Scientist: What surface does this antibody Fv cover on its target, a Nif11 domain-containing protein from Synechococcales?

Target sequence: MARDELHPGGFSMSKQQLEQFLDKAAGSVSLKQQIDQCGTDNACLVALGRENGHTFSAATVSRWQRDHV

Starting design: VH: EVQLVQSGAEVKKPGASVKVSCKASGYTYTFEYMHWVRQAPGQGLEWIGYILPKLGKATYRRKFQGRVTMTADTSTSTVYMELSSLRSEDTAVYYCARKNTSKPSVSGFAYWGQGTLVTVSS VL: DVQVTQSPSSLSASVGDRVTITCRSSQSLLDDDGDYDLSWYLHKPGKAPQLLIYEASNRFSGVPDRFSGSGSGTDFTLTISSLQPEDFATYYCQQRYNVRLTFGQGTKVEIK

Colleague: A mostly helical surface, where hydrophobic side chains lie among charged ones. All the structures and effects here come from computation, not from experiment. Binder residues carry HC for the heavy chain or LC for the light chain, and unprefixed residues are the target's. Numbering is sequential along each chain. Each design is compared with the template, the best one so far.

Scientist: What does HC L55F do in CDR-H2?

Colleague: It ranks far worse. The leucine rests against A25 and A26, while the phenylalanine design cannot be placed reliably on the target. A ring may be too bulky this close to the helix.

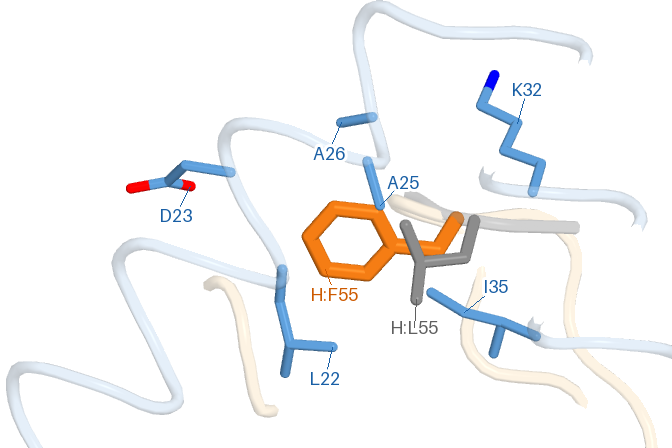
HC L55F overlaid on the template's pose near A25 and A26, with the old side chain gray, the new one orange and target residues blue. Dashes in these pictures mark polar contacts in a single prediction; some don't hold up in repeat predictions, and the text doesn't count them.

Scientist: And LC R100Q, in CDR-L3?

Colleague: Predicted binding is greatly reduced. The arginine only grazes T40, glutamine finds no lasting contact, and the Fv sits differently. That small contact doesn't explain so large a loss.

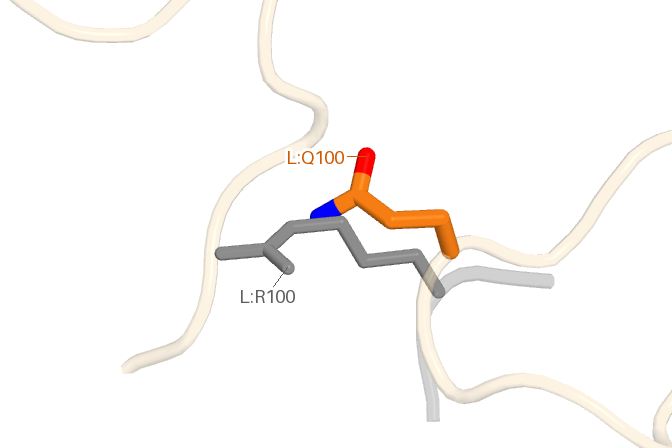
LC R100Q, with the template overlaid on the new pose and no target residue near enough to draw.

Scientist: How does HC K57P fare in CDR-H2?

Colleague: It comes out behind in the prediction. Lysine lies against I35 and hydrogen-bonds to the G39 backbone. Proline touches I35 and D36 but lacks that bond, and contacts with R3, D4 and R63 drop out elsewhere. Its rigid backbone may suit the loop poorly.

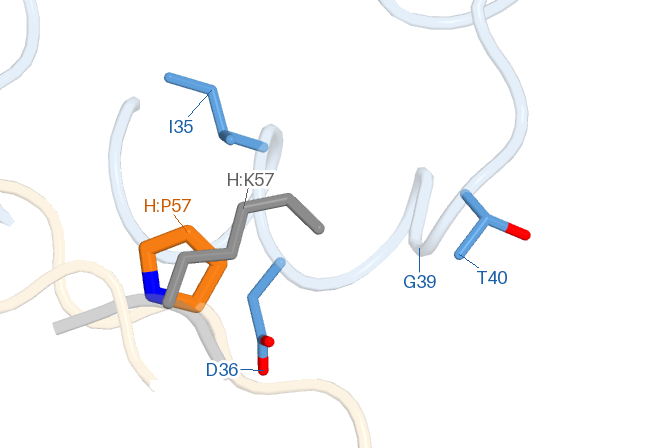
HC K57P beside I35, D36, G39 and T40.

Scientist: What about HC K99I, in CDR-H3?

Colleague: It is predicted to be very harmful. Lysine runs along D67, H68 and V69 and donates a hydrogen bond to the D67 backbone. Isoleucine's branched, nonpolar side chain cannot make that bond, and no convincing complex emerges.

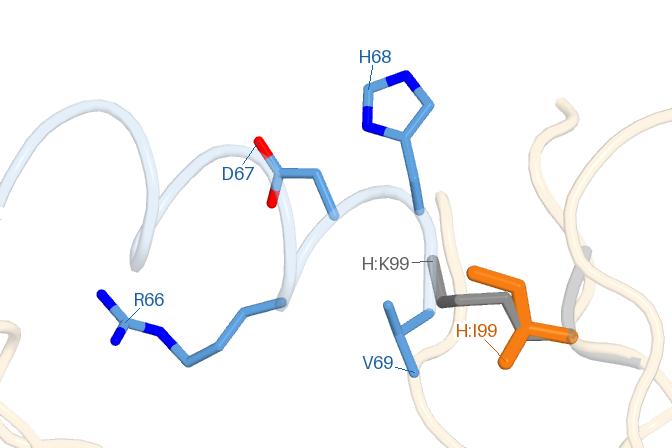
HC K99I overlaid on the template's pose beside D67, H68 and V69.

Scientist: And LC Y54F, in the framework?

Colleague: Predicted binding is essentially unchanged. Neither ring holds a consistent contact with the target. Salt bridges from LC D35 and LC E55 to R3 disappear, as does the contact of HC P104 with D4, which suggests they contribute little. The starting design remains the template.

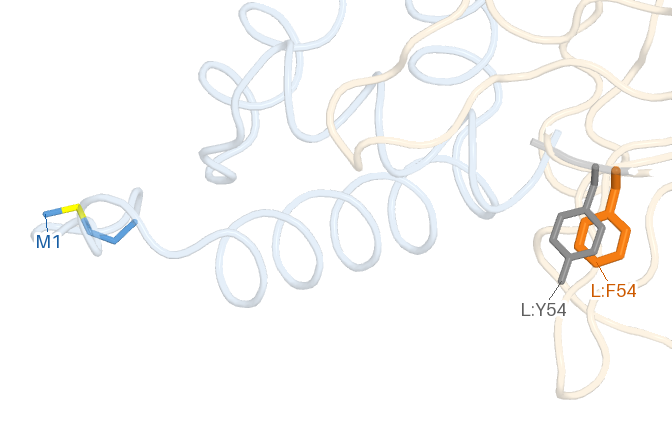
LC Y54F with the target's M1.

Scientist: Back in CDR-H3, what happens with HC K99M?

Colleague: It ranks far worse. The lysine's contacts with D67, H68 and V69 give way to an uncertain pose. Methionine is flexible and unbranched like lysine, so what both replacements lack is probably the charged, hydrogen-bonding tip.

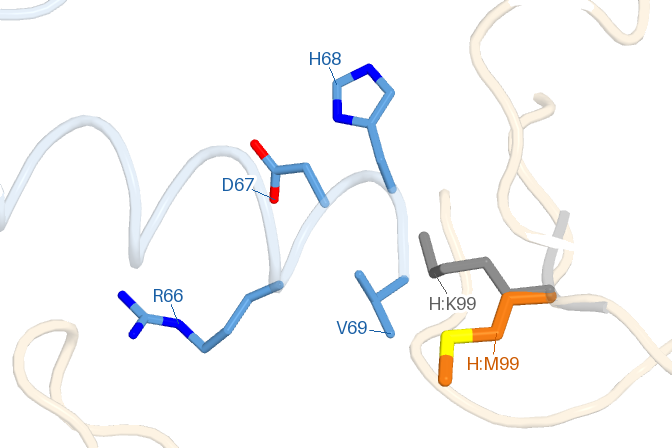
HC K99M overlaid on the template's pose near R66 through V69.

Scientist: What does HC F31L do in CDR-H1?

Colleague: It falls far behind in the prediction. Phenylalanine spans E19, L22, D23 and W64. Leucine holds none of them steadily, and the pose shifts. The broad ring seems necessary to bridge these two helical stretches.

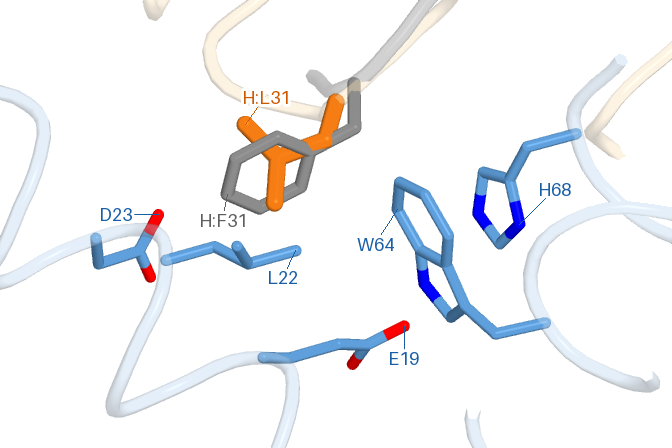
HC F31L among E19, L22, D23, W64 and H68.

Scientist: And HC P104T, in CDR-H3?

Colleague: It ranks better and becomes the template. Proline touches D4 and D67, while threonine keeps only D67, and the two LC salt bridges to R3 go. The contacts don't account for the gain, though removing proline may let the loop relax.

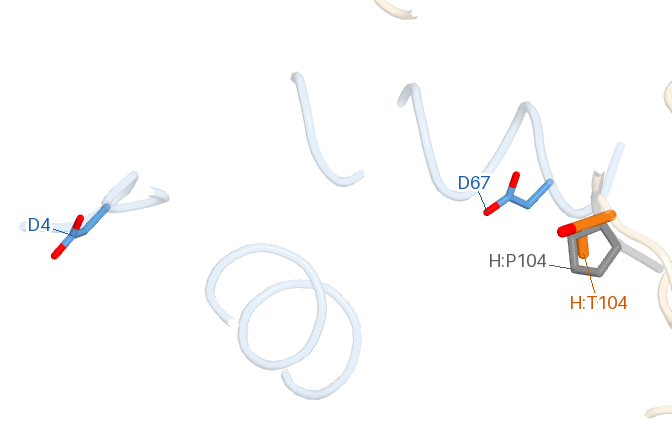
HC P104T with D4 and D67.

Scientist: How about HC L55D, in CDR-H2?

Colleague: Predicted binding is sharply reduced. Where leucine covers A25 and A26, aspartate brings a charge to two methyl groups, and no dependable pose results. Taken with the phenylalanine result, this suggests a site for a moderately sized nonpolar side chain.

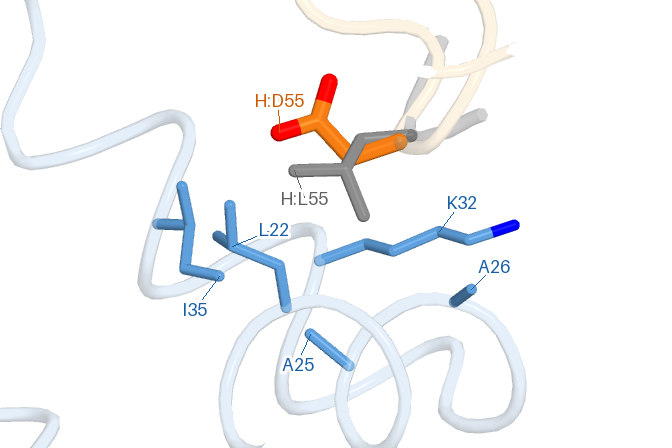
HC L55D overlaid on the template's pose near A25, A26 and I35.

Scientist: And HC L52F, in the same loop?

Colleague: It is predicted to be helpful, and joins HC P104T in the template. Leucine hardly reaches W64, whereas phenylalanine settles against both W64 and L22. The larger ring probably fills hydrophobic space that leucine leaves open.

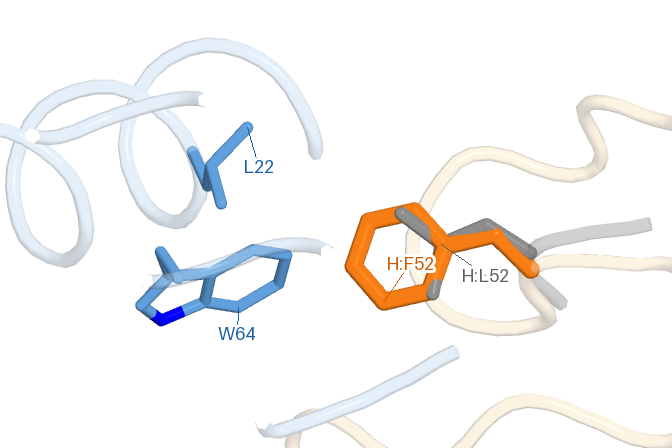
HC L52F beside L22 and W64.

Scientist: What comes of HC Y33L, in CDR-H1?

Colleague: That design ranks far worse. Tyrosine lies against W64, H68 and V69, and with leucine the Fv has no trustworthy placement. A branched aliphatic group likely fits these target rings less well than a flat aromatic one.

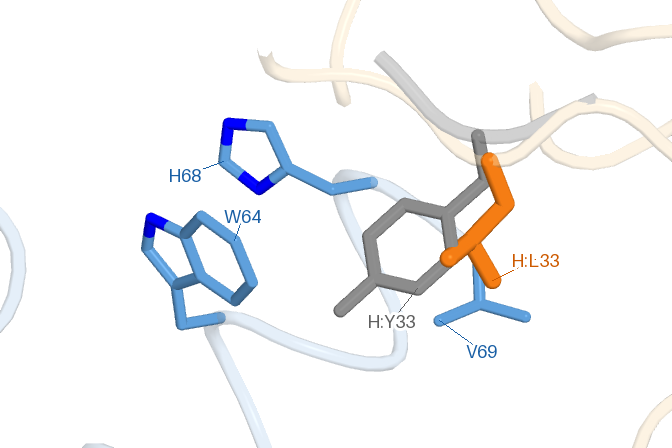
HC Y33L overlaid on the template's pose beside W64, H68 and V69.

Scientist: What about HC K57I, in CDR-H2?

Colleague: It comes out ahead in the prediction and is carried forward. Lysine in this template touches just I35, while isoleucine covers I35 and D36, plausibly giving a snugger nonpolar fit without proline's backbone constraint. Elsewhere, HC F31 gains H68, LC V99 meets T40, and LC D32 forms a salt bridge with R66.

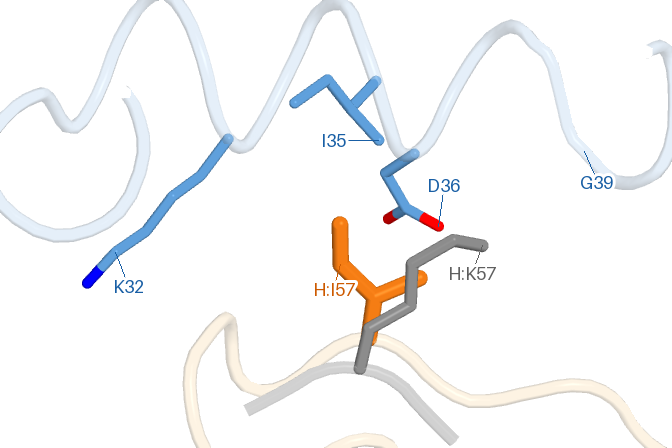
HC K57I near K32, I35, D36 and G39.

Scientist: And HC I57A, at that same position?

Colleague: Predicted binding is reduced. Alanine loses I35 and only brushes D36, so a lone methyl appears too short. HC F31 also lets go of H68, and HC K54 of L22.

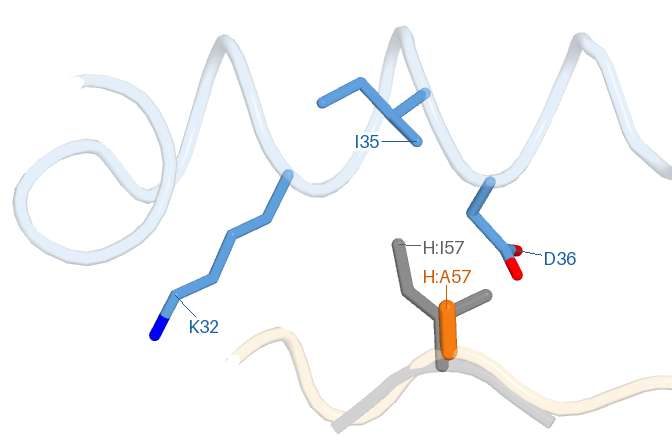
HC I57A near K32, I35 and D36.

Scientist: What does LC D32T do in CDR-L1?

Colleague: It is predicted to be harmless, with no real gain, so the template stays. The salt bridge to R66 becomes a hydrogen bond, and LC V99 trades T40 for Q65 and V69. A neutral polar group may suffice because LC D31 and LC D33 still supply negative charge.

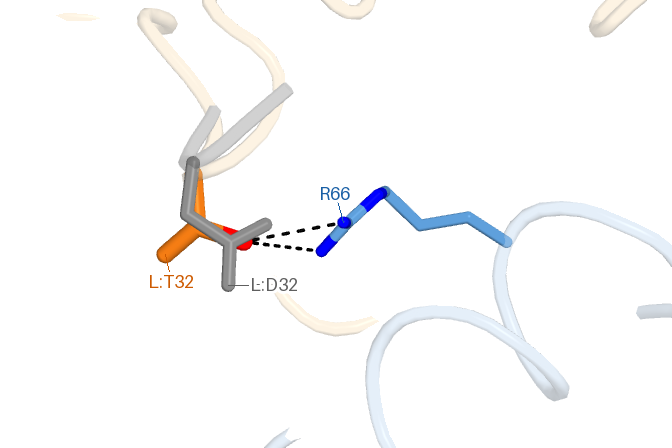
LC D32T beside R66.

Scientist: And HC Y50L, in CDR-H2?

Colleague: It ranks about level and isn't kept. Tyrosine presses on V69, which leucine scarcely touches. HC L55 picks up K32, while LC D32 loses R66 and LC V99 loses T40. This ring looks dispensable.

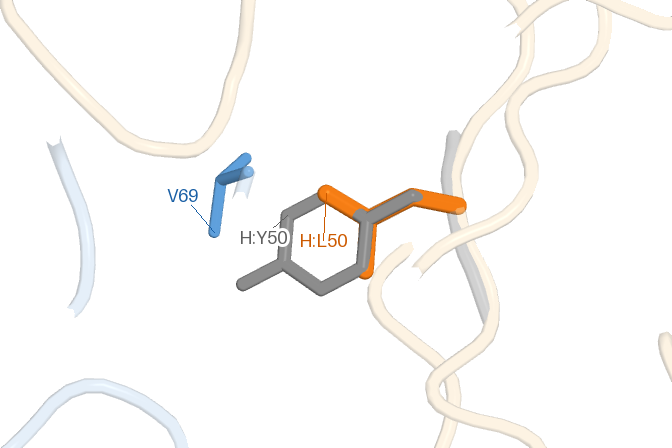
HC Y50L beside V69.

Scientist: How does HC Y33A fare in CDR-H1?

Colleague: It is predicted to be harmful. The ring's packing against W64, H68 and V69 is replaced by a hydrogen bond between the alanine and H68 backbones. Neighbours rearrange, with HC E32 and HC F52 reaching H68 and the latter leaving L22. That may partly compensate, but neither alanine nor leucine matches tyrosine.

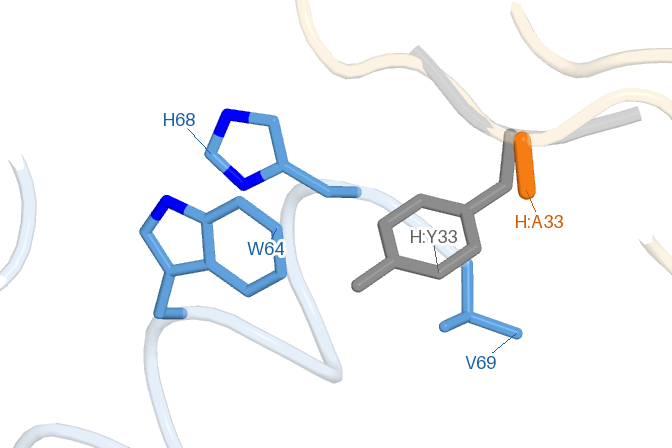
HC Y33A with W64, H68 and V69.

Scientist: And HC I57E, in CDR-H2?

Colleague: It comes out far behind in the prediction. Glutamate gives up isoleucine's contact with I35 and lies against D36, putting two negative charges together. Repulsion is the likely cause, and a new hydrogen bond from HC K99 to the R66 backbone doesn't offset it.

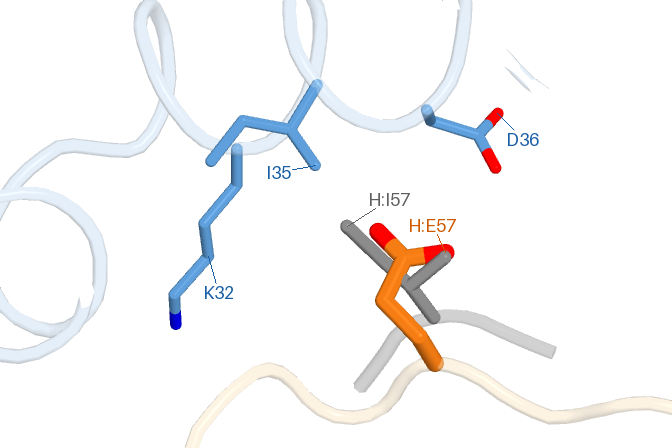
HC I57E near K32, I35 and D36.

Scientist: Which design ranks best overall?

Colleague: The one with HC L52F/K57I/P104T. It ranks far better than the start, and its interface is predicted with confidence.

Its sequence: VH: EVQLVQSGAEVKKPGASVKVSCKASGYTYTFEYMHWVRQAPGQGLEWIGYIFPKLGIATYRRKFQGRVTMTADTSTSTVYMELSSLRSEDTAVYYCARKNTSKTSVSGFAYWGQGTLVTVSS VL: DVQVTQSPSSLSASVGDRVTITCRSSQSLLDDDGDYDLSWYLHKPGKAPQLLIYEASNRFSGVPDRFSGSGSGTDFTLTISSLQPEDFATYYCQQRYNVRLTFGQGTKVEIK

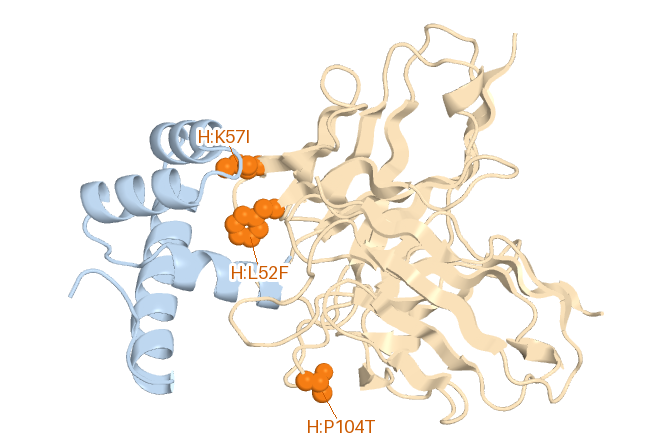
The final complex, with the target pale blue, the binder pale orange and the side chains of HC L52F/K57I/P104T as orange spheres.

Scientist: So what does this target want from a binder?

Colleague: The predictions favor aromatic rings at HC F31, HC Y33 and HC F52, together covering L22, W64, H68 and V69. Beside them, they favor medium-sized aliphatic side chains, HC L55 and HC I57, over A25, A26 and I35. HC K99 supplies a hydrogen bond to the D67 backbone, and threonine is preferred to proline at HC position 104. The CDR-L1 aspartates pair with R63 and R66, though LC D32 tolerates threonine, much as HC Y50 tolerates leucine.

They argue against shrinking the rings at HC positions 31 and 33, putting a ring or an acid at HC 55, or making HC 99 nonpolar. At HC 57, they disfavor proline, alanine and especially a negative charge facing D36. They also favor keeping LC R100, despite how little of the target it touches.